Engineer: The target is cytochrome c from Vibrionales: MKKLTIALLVALPAFASAQSSQDIIDTRQHSFSSIENKAEQLEEVLDKDKPDWTEVVTISEELAQHSTQLRALFPEGSSENSKAKKAIWEKPEKFNQLMMEMDQGFKDLYQASKRQDISAAKNGLEQAQDTCNSCHRSYRSRW

The starting nanobody, numbered sequentially: QVQLVESGGGLVQPGRSLRLSCAASGYTVSRAFNAWYRQAPGKQRELVASILINGLTLYADSVKGRFTISRDNGKNTVYLQMNSLKPEDTAVYYCNVSFDDYWGQGTQVTVSS

Predicted structure:
Amino acid sequence: MKKLTIALLVALPAFASAQSSQDIIDTRQHSFSSIENKAEQLEEVLDKDKPDWTEVVTISEELAQHSTQLRALFPEGSSENSKAKKAIWEKPEKFNQLMMEMDQGFKDLYQASKRQDISAAKNGLEQAQDTCNSCHRSYRSRW
Amino acid sequence: QVQLVESGGGLVQPGRSLRLSCAASGYTVSRAFNAWYRQAPGKQRELVASILINGLTLYADSVKGRFTISRDNGKNTVYLQMNSLKPEDTAVYYCNVSFDDYWGQGTQVTVSS
């Protein structure tokens, strides 16, 4: 008997700290909503003649935290009761690439905000939002 | 500026336990995404465990049931409890908030008979 035959199928056993699929779905939906709201808020802050860099750093940190955790929030078995298209799990490569690009855009934004680099901050935010819009059109069911 | 300092590593025999600590400054752990990574010689860093903004925890398949991530908000510290250690767990362990490219020295864990 080969001991490794079950390694890829070990998703069945519940551990004491296991979270429900609904908790994961709720968490990723909250993260996307937070990203949308905070990115819009940050656009307004960055468009001011004198941006409040404390606020830019704070909002950009929050954006990067959400985008980073989102990359872990699409495990197998989390598609039920979800607005996400099955293609995310059936052909994950393009979706994961878009999520990485969004996350990189927000990370670049955060780093630029710490050095008060307005041009780099706007570029990072634009990259992240363009990727988010692309992902939303491609992988989210209509309501 | 964010600063993360890892500690608690060491040399242990297989089957033993270690608890790693990550003390944070310039960063509040209580409502943030936190993660533990590890890097073995000649390998890429890999995500081991994470605690999400809302407190939910996720684990790599290789450590599920053996490792537990937690945080203590009063000490602004994240922990990794590592039980039933195996030689394959030998690595430098880092804590990180993945939106920041700061990677300190880490803490070495060596599991050897």

Analyst: All structures and effects here are computed, not measured.

Engineer: How does the nanobody's Arg31Asn, Leu52His mutant bind compared with the parent, our starting design?

Analyst: Far more weakly, by prediction. CDR1's Arg31 only grazes target Gln65, while CDR2's Leu52 rests against Gln69 and Leu73. Polar histidine may suit that spot poorly, but the mutant has no reliable pose to inspect.

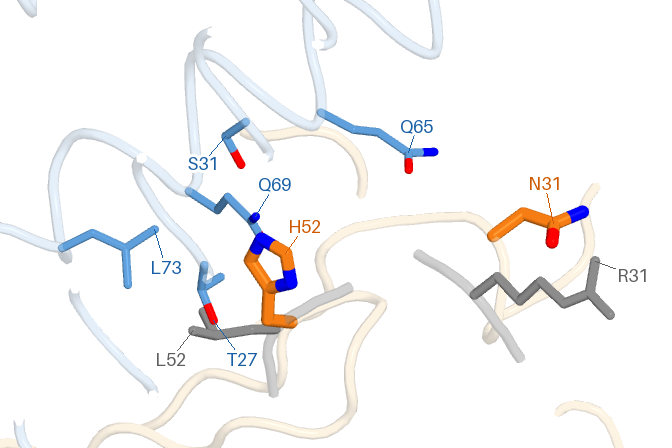
Leu52His and Arg31Asn overlaid on the parent's pose, with old side chains gray, new ones orange and target residues, including Gln65, Gln69 and Leu73, blue. The close-ups each come from a single predicted structure, whose polar contacts are dashed; some don't hold up in repeat predictions, and the text doesn't count them.

Engineer: Is Thr57Gly a stronger binder or a weaker one?

Analyst: Neither; predicted binding is about equivalent, so the parent stays. CDR2's Thr57 merely brushes target Ser17 and Gln19, and glycine makes no lasting contact, suggesting this side chain contributes little.

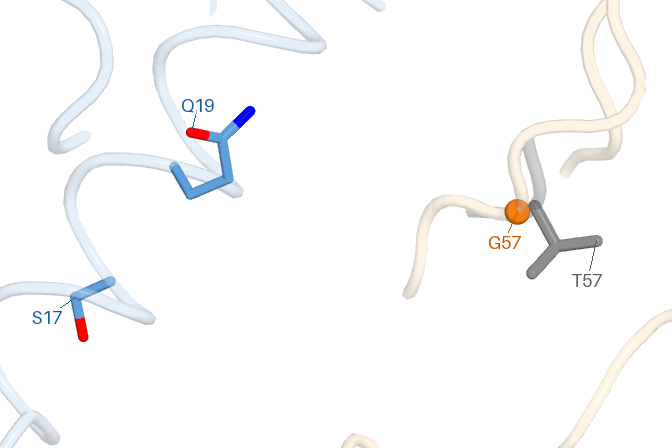
Thr57Gly near target Ser17 and Gln19.

Engineer: Is Asn54Tyr with Ser98Asn likely to harm binding?

Analyst: Yes, likely harmful. Position 54 trades a hydrogen bond to target Thr27 for packing on His30 and His66. In CDR3, position 98 leaves target Thr68 and Lys107 to hydrogen-bond with Glu61 and Gln65. Binder Phe33 and Ile53 also lose some packing, so the new contacts apparently don't compensate.

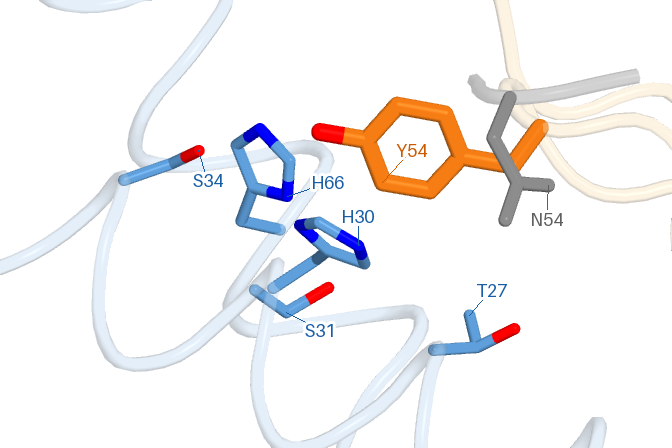
Asn54Tyr with target Thr27, His30 and His66.

Engineer: How does Leu52Ser with Leu56Ile compare?

Analyst: It is predicted to bind far more weakly, with no dependable pose. Serine may be too small and polar to cover target Leu73, while isoleucine reshapes the CDR2 side chain lying against target Gln19 and Asp23. Either could matter.

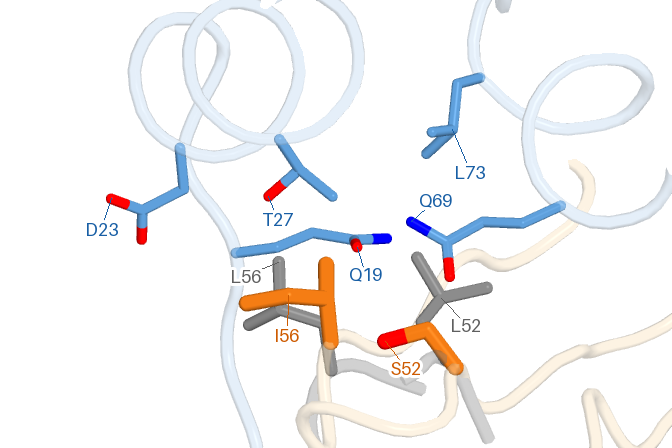
Leu52Ser and Leu56Ile with target Gln19, Asp23, Gln69 and Leu73.

Engineer: Stronger or weaker for Leu58Trp with Ser98Leu?

Analyst: Much weaker, in the model. The parent's Leu58 sits on target Ala72, and its Ser98 touches Thr68 and makes a backbone hydrogen bond to Lys107. Both replacements are bulkier, but without a credible pose, crowding is only a guess.

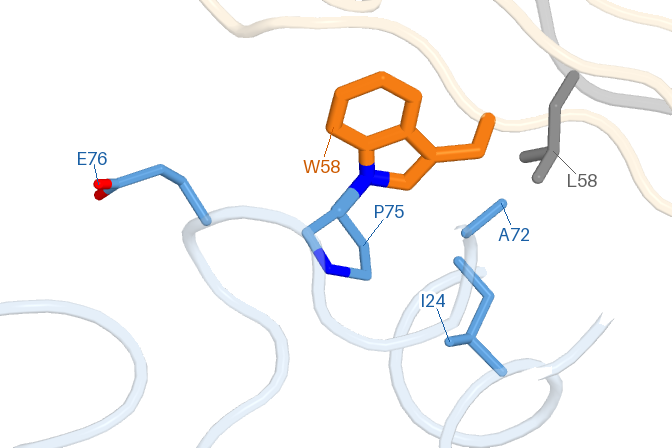
Leu58Trp near target Ile24, Ala72 and Pro75.

Engineer: Would Ile53Asp with Leu56Ile hurt binding?

Analyst: Yes, the predicted harm is large, and no convincing pose emerges. CDR2's Ile53 nestles against target Gln65, His66 and Gln69, its backbone hydrogen-bonding to Gln69. Burying a charge there is probably costly, though Leu56Ile may share the blame.

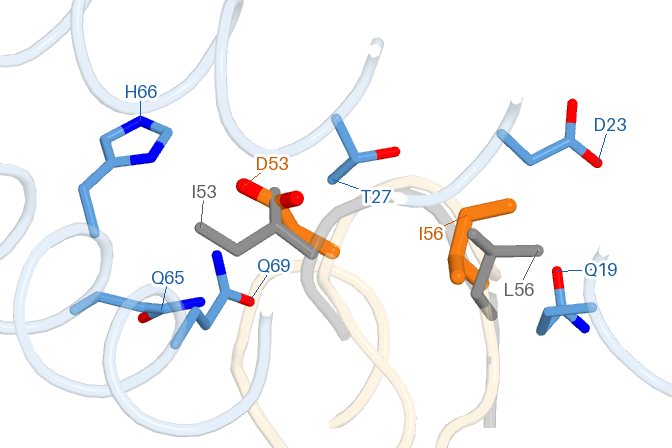
Ile53Asp and Leu56Ile with target Asp23, Gln65, His66 and Gln69.

Engineer: How does Phe99Trp with Asp100Arg bind relative to the parent?

Analyst: More weakly, by prediction. Tryptophan keeps this CDR3 position against target Glu61, Ala64, Gln65 and Tyr110, adding Thr68 and a hydrogen bond to Gln65. Position 100 switches its salt bridge from target Lys114 to Glu61. However, binder Ser98 loses its contacts, suggesting the loop sits less well.

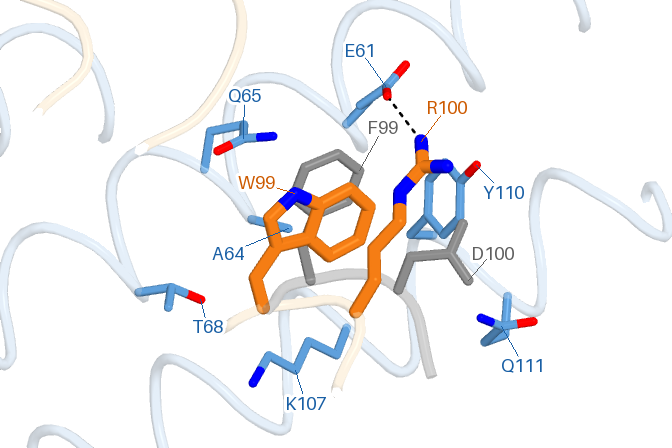
Phe99Trp and Asp100Arg with target Glu61, Ala64, Gln65 and Tyr110.

Engineer: Which describes Leu56Ile with Asp101Ala, stronger or weaker?

Analyst: Weaker, as modelled, so we keep the starting design. Isoleucine leaves target Gln19 and Asp23 and only skims Thr27, and binder Ser98 again disengages. Position 101 makes no persistent contact either way, so isoleucine's shape is the likelier cause.

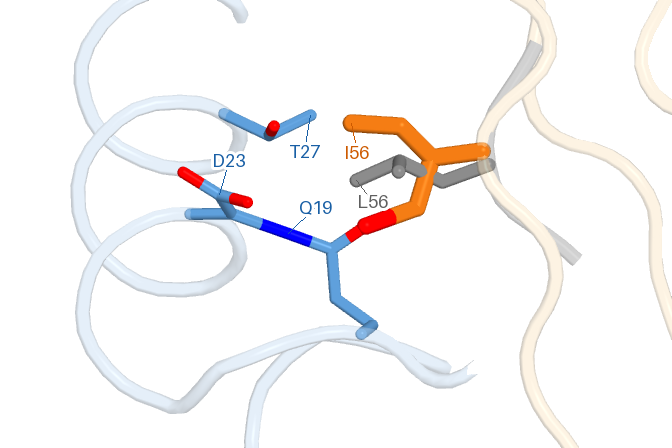
Leu56Ile with target Gln19, Asp23 and Thr27.

Engineer: Is Ser98Lys likely to be harmful?

Analyst: No, likely neutral, and it isn't kept. Lysine gives up serine's contacts with target Thr68 and Lys107, and binder Asp100 loses its salt bridge to Lys114. A new hydrogen bond from binder Tyr27 to target Gln65 may offset that.

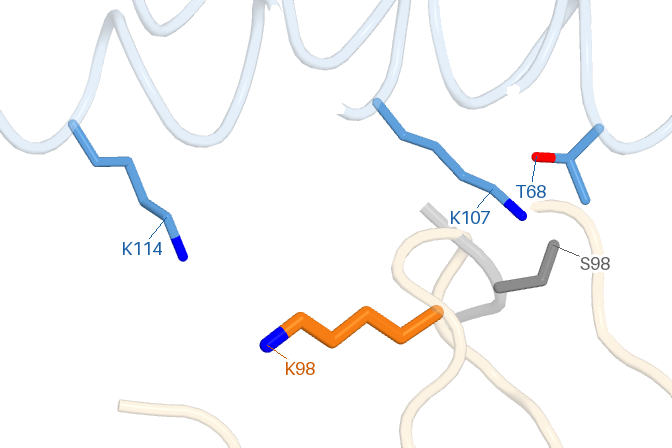
Ser98Lys near target Thr68, Lys107 and Lys114.

Engineer: How does Arg31Asn alone compare?

Analyst: It is predicted to bind more tightly and becomes the parent. Both side chains only graze target Gln65, so the contacts don't explain the gain. It does implicate Leu52His in the first mutant's result.

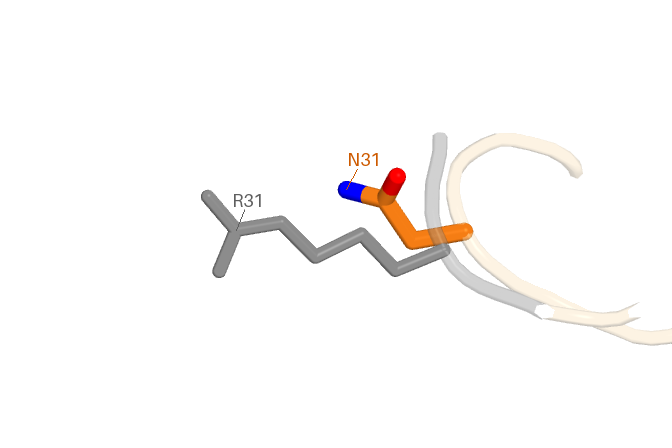
Arg31Asn, with no target residue close enough to draw.

Engineer: Is Ile53Thr with Phe99Tyr stronger or weaker than this parent?

Analyst: Far weaker, by prediction. Tyrosine hydrogen-bonds to target Glu61 and packs more broadly than phenylalanine does in this parent. But threonine barely reaches target Gln65 and Gln69, losing isoleucine's packing and backbone hydrogen bond. That loss probably dominates, though neither mutation is isolated.

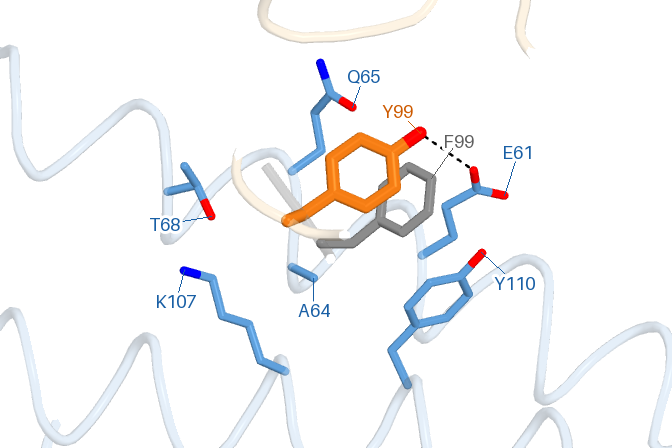
Phe99Tyr with target Glu61, Ala64, Gln65 and Tyr110.

Engineer: Is Ser50Arg with Leu56Asn likely to hurt?

Analyst: Yes, likely very harmful, with no trustworthy pose. CDR2's Ser50 lightly touches target Ala72, where arginine may not fit, and asparagine removes the nonpolar side chain lying against target Asp23.

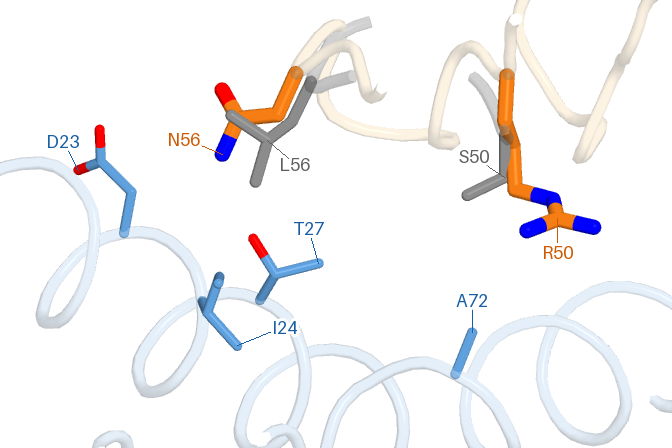
Ser50Arg and Leu56Asn with target Asp23, Ile24 and Ala72.

Engineer: How does Asp100Leu bind compared with the parent?

Analyst: More weakly, in the prediction. Here aspartate only brushes target Gln111, and leucine finds no steady partner. Those contacts explain little, though a negative charge may suit the target's nearby lysines.

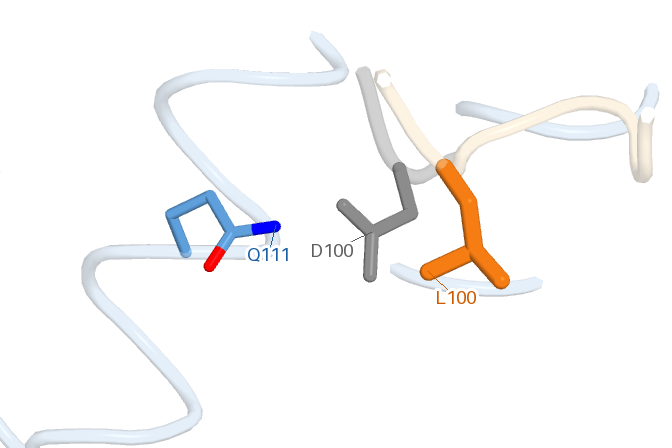
Asp100Leu near target Gln111.

Engineer: Stronger or weaker for Leu52Phe with Ser98Pro?

Analyst: Stronger, as modelled, making it the new parent. Phenylalanine keeps target Gln69 and Leu73 and also covers Ala72, which binder Leu58 leaves. Proline retains packing and a backbone hydrogen bond with target Thr68, but drops Gln65 and Lys107. Broader nonpolar coverage or a stiffer CDR3 could be responsible.

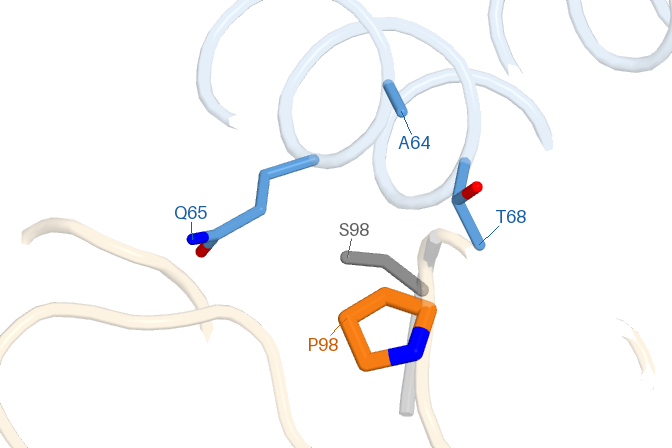
Ser98Pro with target Ala64, Gln65 and Thr68.

Engineer: Is Leu56Gln likely to harm binding?

Analyst: Yes, likely harmful. Leucine now lies against target Asp23 and Ile24, and glutamine exchanges that for a hydrogen bond to Thr27. The nonpolar packing seems worth more.

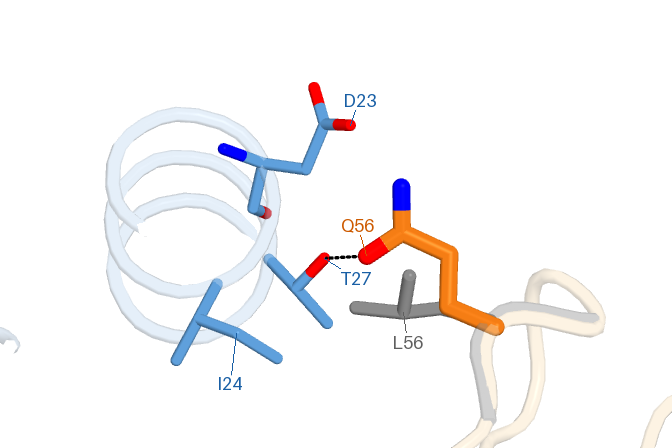
Leu56Gln with target Asp23, Ile24 and Thr27.

Engineer: How does Phe33Tyr with Asn34Met compare?

Analyst: It is predicted to bind more tightly and is kept. In CDR1, tyrosine preserves phenylalanine's packing on target Thr68 and Gln69 and its backbone hydrogen bond to Gln65. Position 34 stays off the interface. Binder Tyr27 gains a hydrogen bond to target Gln65, and Phe99 replaces Pro98 in packing against target Thr68. The benefit may be indirect, and neither mutation earns sole credit.

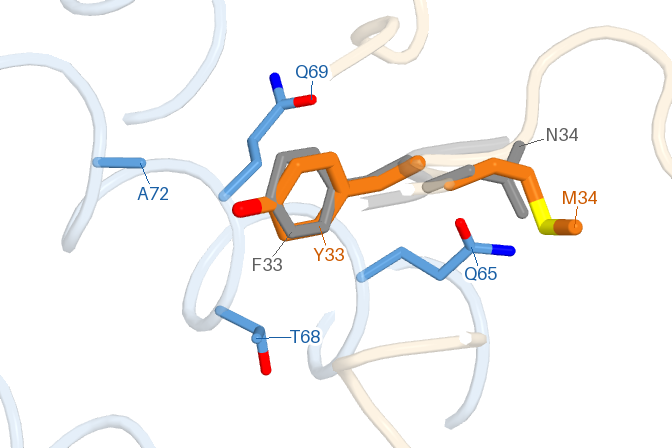
Phe33Tyr and Asn34Met with target Gln65, Thr68 and Gln69.

Engineer: Which design is best overall?

Analyst: That one, carrying Arg31Asn, Phe33Tyr, Asn34Met, Leu52Phe and Ser98Pro. It has a confidently modelled interface and far better predicted binding than the start: QVQLVESGGGLVQPGRSLRLSCAASGYTVSNAYMAWYRQAPGKQRELVASIFINGLTLYADSVKGRFTISRDNGKNTVYLQMNSLKPEDTAVYYCNVPFDDYWGQGTQVTVSS

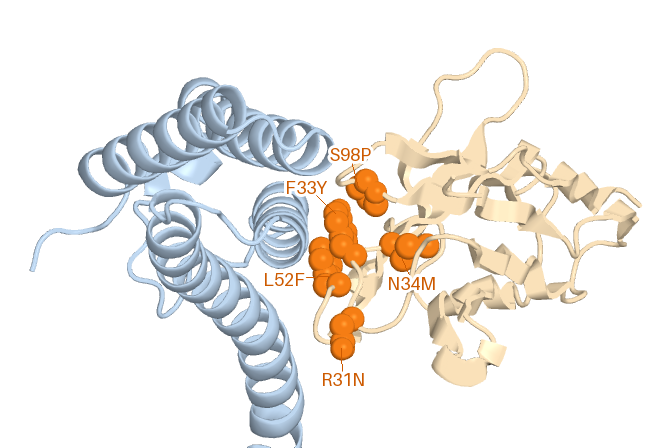
The final complex, target pale blue and binder pale orange, with side chains that differ from the start as orange spheres.

Engineer: What does this target want from a binder?

Analyst: The predictions favor nonpolar and aromatic side chains along its helical face. The binder's Tyr33 covers target Thr68 and Gln69; Phe52 covers Gln69, Ala72 and Leu73; Ile53 meets Gln65, His66 and Gln69; and Phe99 spans Glu61 to Thr68 and reaches Tyr110. Binder Leu56 and Leu58 rest on target Ile24.

Polar contacts complete the site, with binder Tyr27, Asn54 and Asp100 hydrogen-bonding to target Gln65, Thr27 and Gln111, respectively. Asparagine is preferred to arginine at binder position 31.

The predictions disfavor polar replacements at binder positions 52, 53 and 56, isoleucine at 56, and losing Asp100, though much of that evidence comes from paired mutations. Trading established packing for a new hydrogen bond generally doesn't pay in these models.